The target is the CHY-type domain-containing protein from Acidiferrobacter, and the binder is an antibody Fv with a heavy chain (HC) and a light chain (LC). Residues are numbered sequentially along each chain as shown, not by an antibody numbering scheme.

Target sequence: MGHKVDFLCRACHYEERDLGVGCGRRPQPCLRLFRCDNCHSIGSTWVGAGGVPRCSLCYHDAITLLADDVMGVACPKCAAAGIFAHHREDVWE

Starting antibody: VH: EVQLQQSGPELVQPGASVKISCKTSGYNSTKYDMHWVKQSHGKSLEWIGGIYPYSNFISYKQSFKDKATLTVDKSSSTAYMELNSLTSEDSAVYYCATNGEEYWGQGTLVTVSA VL: DILLTQSPAILSVSPGERVSFSCRASQSLSLHEHWFQQRINGSPRLLIEYESYLVSGIPSRFSGSGSGTDFTLTINSVESEDIADYYCQQDDNFLTTFGSGTKLEIK

Structures and outcomes alike come from a prediction model, not from measurement, and may not reflect real binding.

The first variant carries LC Tyr50Asp, in CDR-L2. In the starting antibody, LC Tyr50 lies against target Leu8, Arg10 and Ile83, and its side chain hydrogen-bonds to the backbone of target Arg10. The variant scores far below the start, which remains the working design. The model no longer settles on a placement for the antibody, so there are no new contacts to read. A likely reason is that aspartate, small and charged, cannot cover the greasy surface of target Leu8 and Ile83 as tyrosine does, even with an arginine nearby.

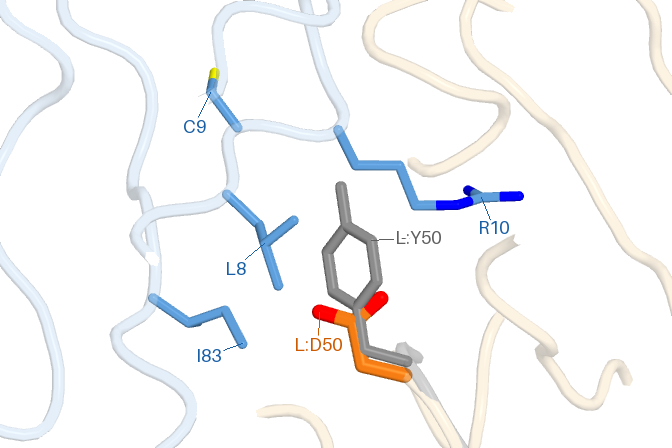
LC Tyr50Asp with target Leu8, Cys9, Arg10 and Ile83, the old side chain in gray, the new one in orange and the target's residues in blue; the variant is laid onto the earlier design's pose. In every panel, a dashed line is a polar contact in that particular model; the text follows the consensus of the predictions, so the two can differ.

Next comes HC Asp33Asn/LC Tyr53Ile. HC Asp33, in CDR-H1, pairs backbone to backbone with target Ala11, rests on target Cys12 and hydrogen-bonds to target His13. LC Tyr53, in CDR-L2, covers target Ile83 and hydrogen-bonds through its side chain to the backbone of target Phe84. This variant is predicted to weaken binding by a large margin, and the working design stays as it was. Again no dependable placement emerges. Losing the negative charge beside target His13 may contribute, but the two edits came together and neither can be blamed alone.

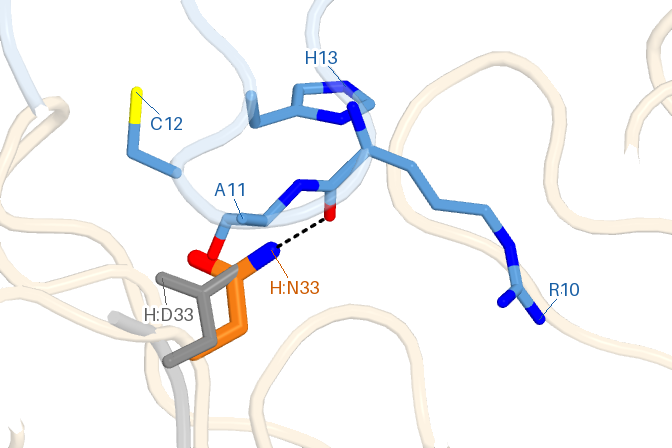
HC Asp33Asn with target Arg10, Ala11, Cys12 and His13.

The next variant, LC Ser30Arg/Tyr50Trp, returns to position 50 and adds an edit in CDR-L1. LC Ser30 hydrogen-bonds to target Arg17 through both its backbone and its side chain, while LC Tyr50 has the contacts described above. Here the modelled interaction gets stronger, and both edits are carried into the working design. LC Trp50 still covers target Leu8, Arg10 and Ile83, though without tyrosine's hydrogen bond. LC Arg30 keeps the backbone bond to target Arg17 and lies along that residue despite the matching charges. Elsewhere, the backbone of LC Asp91 gains a hydrogen bond to target His13. The broad aromatic face of tryptophan plausibly suits the greasy patch, but the pair arrived together, so the gain cannot be divided between them.

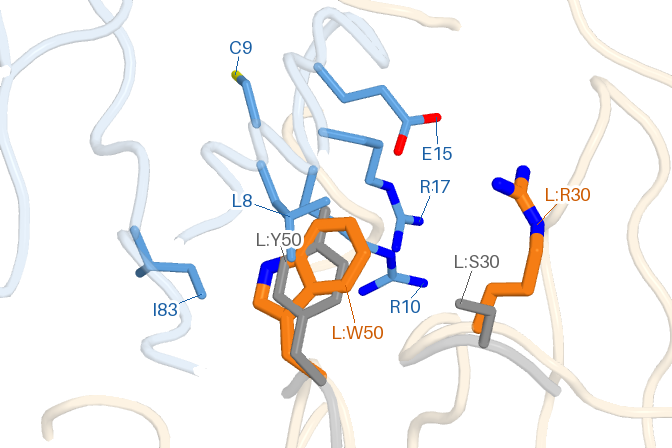
LC Tyr50Trp and LC Ser30Arg with target Leu8, Cys9, Arg10, Glu15, Arg17 and Ile83.

HC Gly100Phe tests a bulky side chain in CDR-H3, where HC Gly100 has none and offers its backbone to target Arg10 for a hydrogen bond. The variant scores below the working design, which is kept. HC Phe100 now rests on target Ala80, and HC Asn99 picks up contacts with target Arg10, including a side-chain hydrogen bond to its backbone. In exchange, the glycine's bond is gone, and so is the salt bridge between HC Glu101 and target Arg10. The likely reason is size: phenylalanine needs room that glycine does not, and the loop appears to shift to provide it.

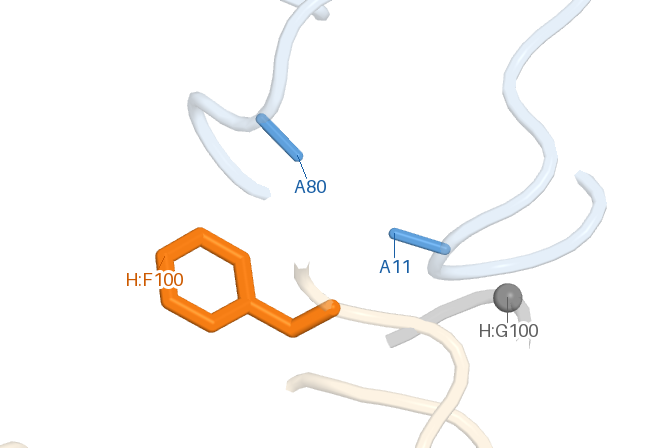
HC Gly100Phe with target Ala11 and Ala80, the old binder laid onto the new pose.

Four edits then arrive at once: HC Lys31Asp/LC Arg30Tyr/Trp50Tyr/Tyr53Gln. HC Lys31, in CDR-H1, lies against target Cys78. LC Arg30 and LC Trp50 hold the places just described at target Arg17 and at the Leu8, Arg10 and Ile83 patch, and LC Tyr53 still reaches target Ile83 and the backbone of target Phe84. The modelled interaction gets much weaker, and none of the edits is kept. The antibody's placement is lost, so no contacts explain the drop. Swapping tryptophan and an arginine for other chemistry may matter, but four simultaneous changes leave the cause open.

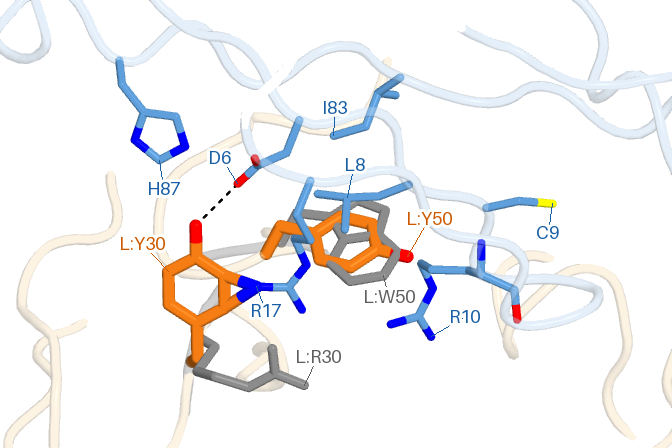
LC Trp50Tyr and LC Arg30Tyr with target Asp6, Leu8, Cys9, Arg10, Arg17, Ile83 and His87.

LC His32Lys is a single edit in CDR-L1, at a histidine that hydrogen-bonds to target Arg17. It is predicted to weaken binding, so LC His32 stays. LC Lys32 sits close to target Arg17, positive against positive, which is the probable fault. The neighborhood rearranges as well: LC Arg30 gains salt bridges to target Asp6 and Asp18 and a hydrogen bond to target His87, while LC Asp91 loses its salt bridge to target Arg10 and its backbone bond to target His13. The new ion pairs evidently do not make up the difference in the prediction.

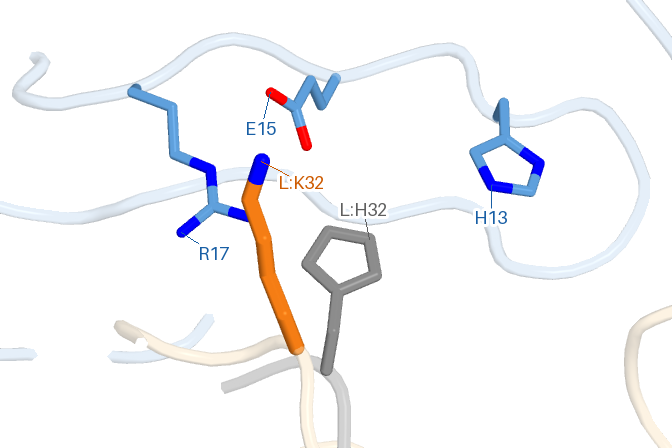
LC His32Lys with target His13, Glu15 and Arg17.

Another group of four follows: HC Lys31Trp/Tyr32Phe/LC His34Tyr/Trp50Gln. HC Lys31 rests on target Cys78, and its neighbor HC Tyr32 covers target Ala11, Cys78 and Ala80. In CDR-L1, LC His34 hydrogen-bonds to target Arg10 and lies against it, and LC Trp50 spans its usual patch. This variant falls far below the working design, which is unchanged. No reliable placement comes out of the model. Glutamine offers less greasy surface than tryptophan at LC position 50, a reasonable suspect, yet nothing here separates it from the other three edits.

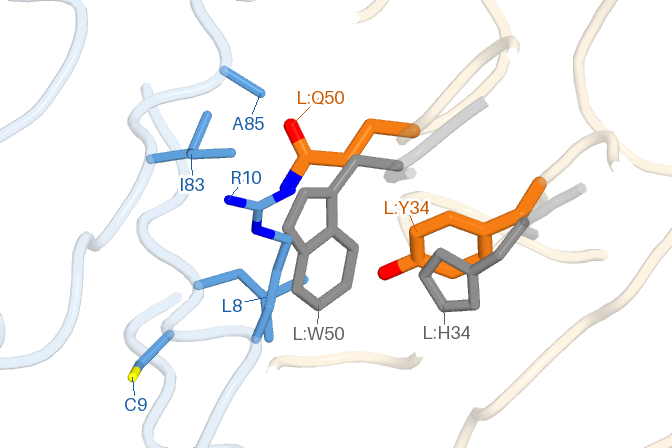
LC Trp50Gln and LC His34Tyr with target Leu8, Cys9, Arg10, Ile83 and Ala85.

LC Asp91Tyr changes CDR-L3 alone. LC Asp91 forms a salt bridge with target Arg10, lies against it, and hydrogen-bonds to target His13 through both backbone and side chain. With tyrosine there, the expected affinity drops by a wide margin, and the aspartate is retained. The antibody loses its defined placement. Because this edit stands alone, the inference is fairly direct: tyrosine has no negative charge to pair with target Arg10, and it is much larger.

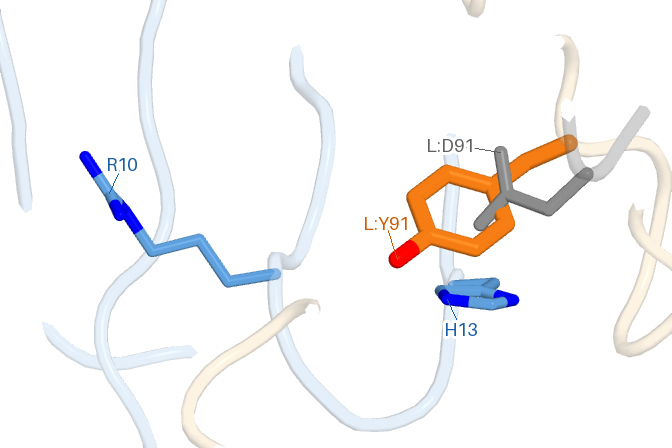
LC Asp91Tyr with target Arg10 and His13.

In CDR-H2, HC Tyr54Ile replaces a tyrosine that rests on target Tyr14 and Lys77. The variant scores above its predecessor and becomes the working design. HC Ile54 keeps hold of target Lys77 and now touches target Cys12 instead of target Tyr14. A compact greasy side chain probably fits this spot more closely than a large ring with a polar tip, and as a single edit it takes the predicted gain by itself.

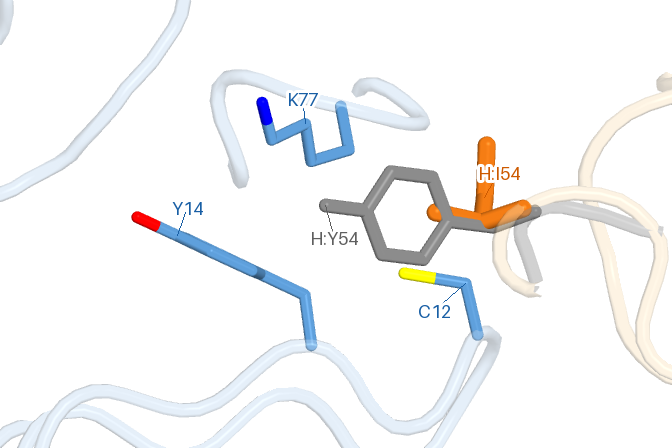
HC Tyr54Ile with target Cys12, Tyr14 and Lys77.

HC Glu101Asp shortens an acid in CDR-H3 that forms a salt bridge with target Arg10. The prediction barely separates the two versions, so the edit is not carried forward. HC Asp101 keeps the salt bridge and also lies against target Arg10, while LC Glu49 loses a salt bridge to the same arginine. The negative charge seems to matter more here than the length of the side chain carrying it.

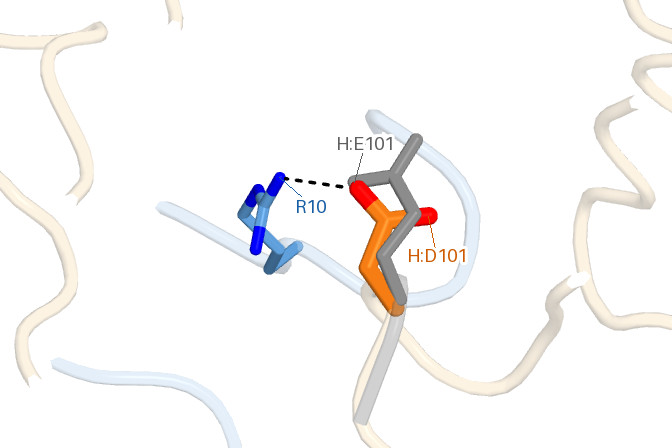
HC Glu101Asp with target Arg10.

HC Tyr32His/LC His32Asn alters position 32 in both chains. HC Tyr32 covers target Ala11, Cys78 and Ala80; LC His32 now hydrogen-bonds to target Glu15 and Arg17. The pair is predicted to weaken binding greatly, and the working design keeps both original residues. HC His32 still touches target Ala11 and Cys78 but not Ala80, whereas LC Asn32 finds no stable partner on the target. LC Arg30 also trades its salt bridge with target Glu15 for ones with target Asp6 and Asp18. The shorter asparagine may simply fail to reach, though the prediction does not isolate it.

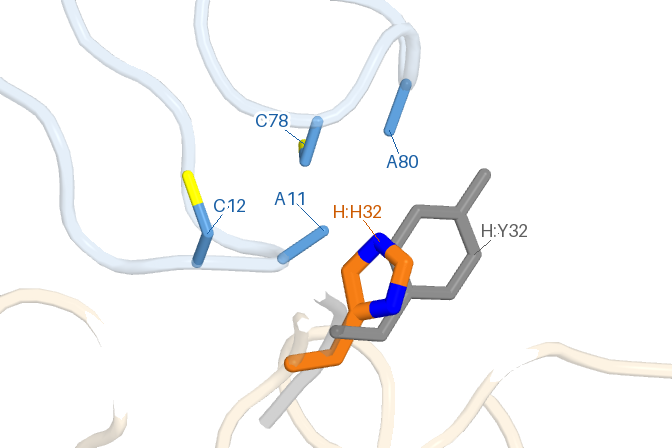
HC Tyr32His with target Ala11, Cys12, Cys78 and Ala80.

HC Tyr32His returns in a different company: HC Tyr32His/Ser55Phe/Asn99Val/LC Tyr53Ile. HC Ser55, in CDR-H2, has no lasting contact with the target, HC Asn99, in CDR-H3, only grazes target Ala11 and Ala80, and LC Tyr53 covers target Ile83. Together the four are predicted to strengthen binding, and all enter the working design. HC His32 touches target Ala11 and Cys78 and hydrogen-bonds through its side chain to the backbone of Cys78. HC Phe55 lands on target His13 and Tyr14, HC Val99 makes only slight contact with target Ala11, and LC Ile53 still covers target Ile83. The clearest addition is the aromatic surface of HC Phe55, a plausible contributor, but the credit belongs to the set.

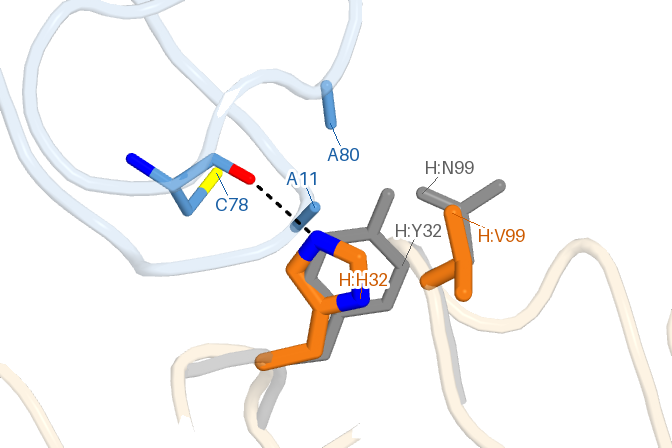
HC Tyr32His and HC Asn99Val with target Ala11, Cys78 and Ala80.

HC Lys31Leu/Gly100Ser touches CDR-H1 and CDR-H3. HC Lys31 rests on target Cys78, and the backbone of HC Gly100 bonds to target Arg10. The variant scores far below the working design, which holds. Locally this is puzzling: HC Leu31 stays on target Cys78, and HC Ser100 keeps the backbone bond while adding side-chain hydrogen bonds to the backbones of target Arg10 and Ala11. Losses appear elsewhere, at HC Asp33 with target His13, HC Ile54 with target Lys77 and HC Phe55 with target Tyr14. Even a small side chain at position 100 may disturb the fit, but the contacts do not settle the matter.

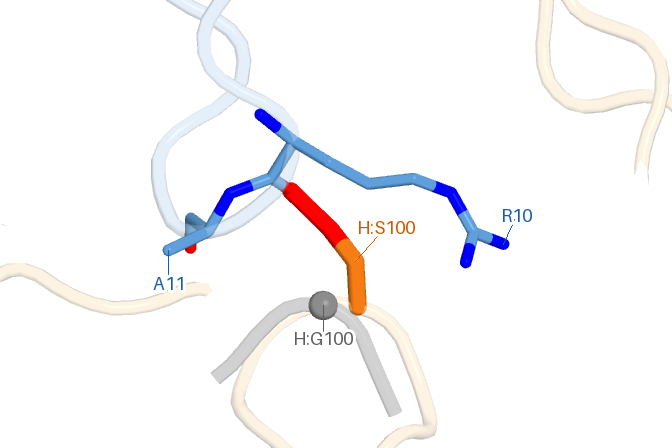
HC Gly100Ser with target Arg10 and Ala11.

HC Phe55Leu/LC Arg30Glu revisits two newer residues. HC Phe55 covers target His13 and Tyr14. LC Arg30 pairs with target Glu15, bonds through its backbone to target Arg17 and lies along that residue. The modelled interaction gets far weaker, and both residues are retained. HC Leu55 just brushes target His13, and LC Glu30 has little more than a passing touch with target Arg17. Glutamate cannot form the salt bridge with target Glu15 that arginine does, and leucine lacks the ring; either loss, or both, could account for the drop.

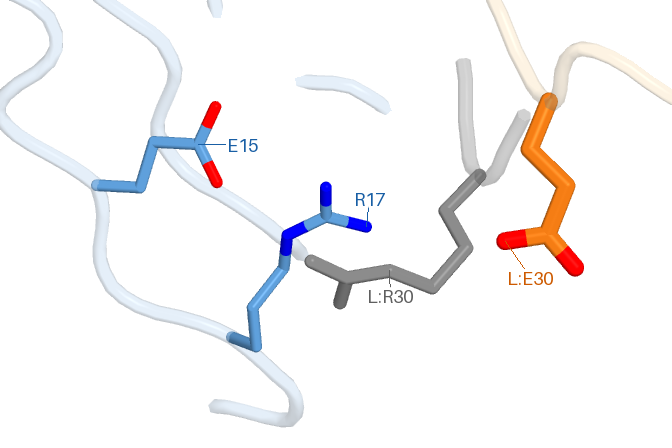
LC Arg30Glu with target Glu15 and Arg17.

HC Asp33Asn/LC Asp91Glu tests two acids. HC Asp33 has its backbone pairing with target Ala11, its contact with target Cys12 and its hydrogen bond to target His13; LC Asp91 has a salt bridge with target Arg10 and both a backbone bond to and contact with target His13. The predicted binding is much poorer, so both aspartates remain. HC Asn33 keeps target Ala11 and Cys12 but loses the bond to target His13. LC Glu91 retains the salt bridge but gives up target His13. The longer acid may not fit as well there, and the loss of charge at HC position 33 may also count; the pair cannot be untangled.

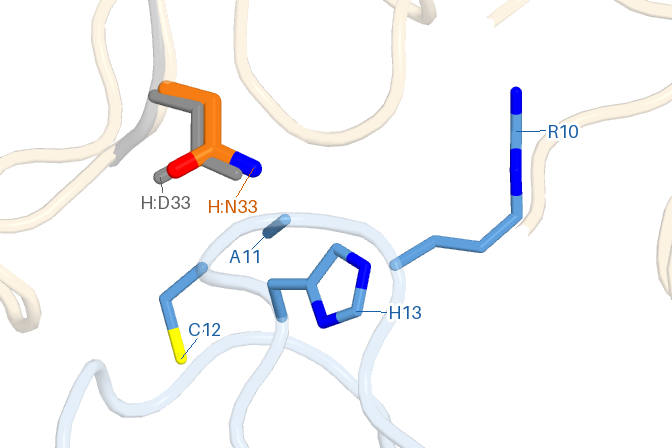
HC Asp33Asn with target Arg10, Ala11, Cys12 and His13.

HC Ser29Phe/Asp33Ser/LC Arg30Lys/Trp50Tyr mixes four sites. HC Ser29, in CDR-H1, has no settled contact with the target, while HC Asp33, LC Arg30 and LC Trp50 hold the places already described. The variant scores below the working design, and nothing is carried forward. HC Phe29 still finds no partner. HC Ser33 keeps target Ala11 but loses Cys12 and His13. LC Lys30 keeps only the backbone bond to target Arg17, and LC Tyr50 covers the same patch as tryptophan while regaining a hydrogen bond to the backbone of target Arg10. The contacts given up by HC Ser33 and LC Lys30 are the likelier costs, though none is isolated.

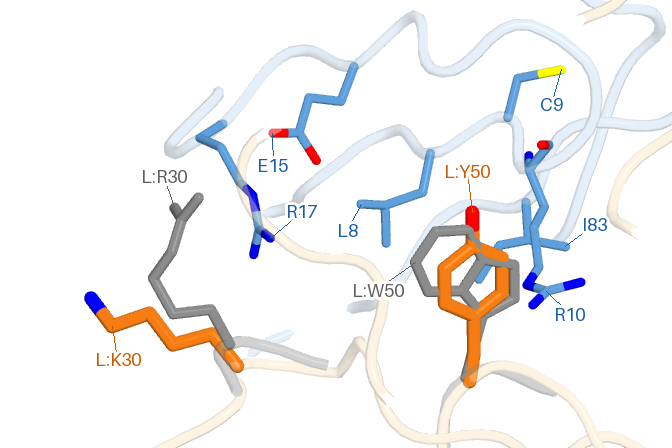
LC Trp50Tyr and LC Arg30Lys with target Leu8, Cys9, Arg10, Glu15, Arg17 and Ile83.

LC Trp50Glu is a lone edit at the tryptophan over target Leu8, Arg10 and Ile83. It is predicted to weaken binding severely, and LC Trp50 stays. The antibody has no trustworthy placement in the model. As with aspartate at this position, a charged side chain probably suits the greasy surface poorly, whatever attraction target Arg10 might offer.

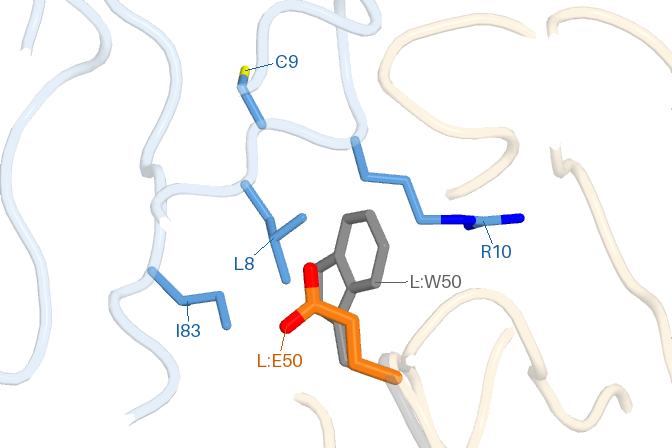
LC Trp50Glu with target Leu8, Cys9, Arg10 and Ile83, the variant laid onto the earlier design's pose.

LC Arg30His/Asp91Trp alters CDR-L1 and CDR-L3 together. LC Arg30 pairs with target Glu15 and lies along target Arg17; LC Asp91 pairs with target Arg10 and contacts target His13. The result is a steep predicted loss, leaving the working design intact. No firm placement survives. Tryptophan cannot replace the negative charge facing target Arg10, a likely cause, although the histidine edit may add to it.

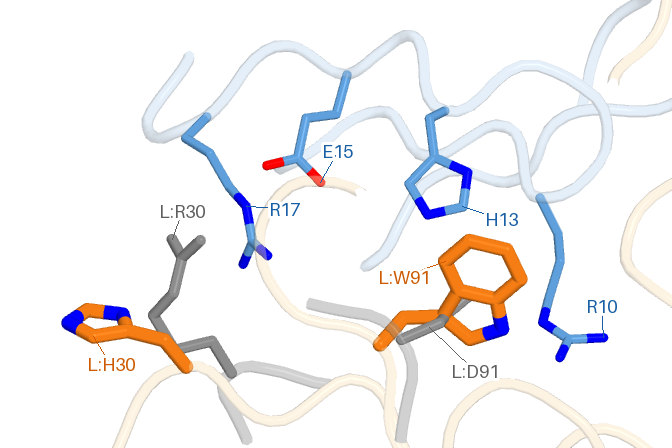
LC Arg30His and LC Asp91Trp with target Arg10, His13, Glu15 and Arg17, the variant laid onto the earlier design's pose.

The overall best is therefore the design that took up HC Tyr32His/Ser55Phe/Asn99Val/LC Tyr53Ile on top of HC Tyr54Ile and LC Ser30Arg/Tyr50Trp. It scores far above the starting antibody, and the model places it with confidence.

Final design: VH: EVQLQQSGPELVQPGASVKISCKTSGYNSTKHDMHWVKQSHGKSLEWIGGIYPIFNFISYKQSFKDKATLTVDKSSSTAYMELNSLTSEDSAVYYCATVGEEYWGQGTLVTVSA VL: DILLTQSPAILSVSPGERVSFSCRASQSLRLHEHWFQQRINGSPRLLIEWESILVSGIPSRFSGSGSGTDFTLTINSVESEDIADYYCQQDDNFLTTFGSGTKLEIK

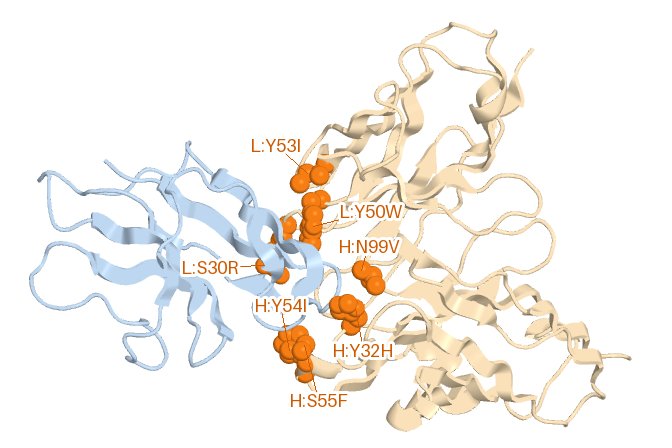
The whole final complex, with the target in pale blue, the binder in pale orange and the side chains that differ from the start as orange spheres.

What this target wants, as far as the predictions go, is negative charge around target Arg10 and greasy or aromatic cover beside it. LC position 91 favors aspartate: tyrosine alone fails badly, and glutamate and tryptophan appear only in losing pairs. HC position 101 needs an acid, with glutamate and aspartate about equal. LC position 50 favors a large aromatic. Tryptophan arrived in a winning pair, tyrosine makes similar contacts, and either acid on its own is heavily penalized.

On the heavy chain, isoleucine at position 54 is the best-supported gain, because it was tested alone. Phenylalanine at position 55 adds cover over target His13 and Tyr14, but its benefit is shared with three other edits. Glycine at position 100 is best left alone: phenylalanine by itself costs binding in the model, and serine appears in a losing pair. Aspartate at position 33 is worth keeping, since asparagine and serine occur only in losing combinations, though never alone.

In CDR-L1, the predictions favor histidine at position 32 and advise against lysine, which crowds target Arg17 with like charge. Arginine at position 30 can pair with target Glu15, and none of its replacements did well, but each was tested alongside other edits. Company matters elsewhere too: HC His32 and LC Ile53 each appear in both a losing and a winning combination, so a failed group does not condemn every member.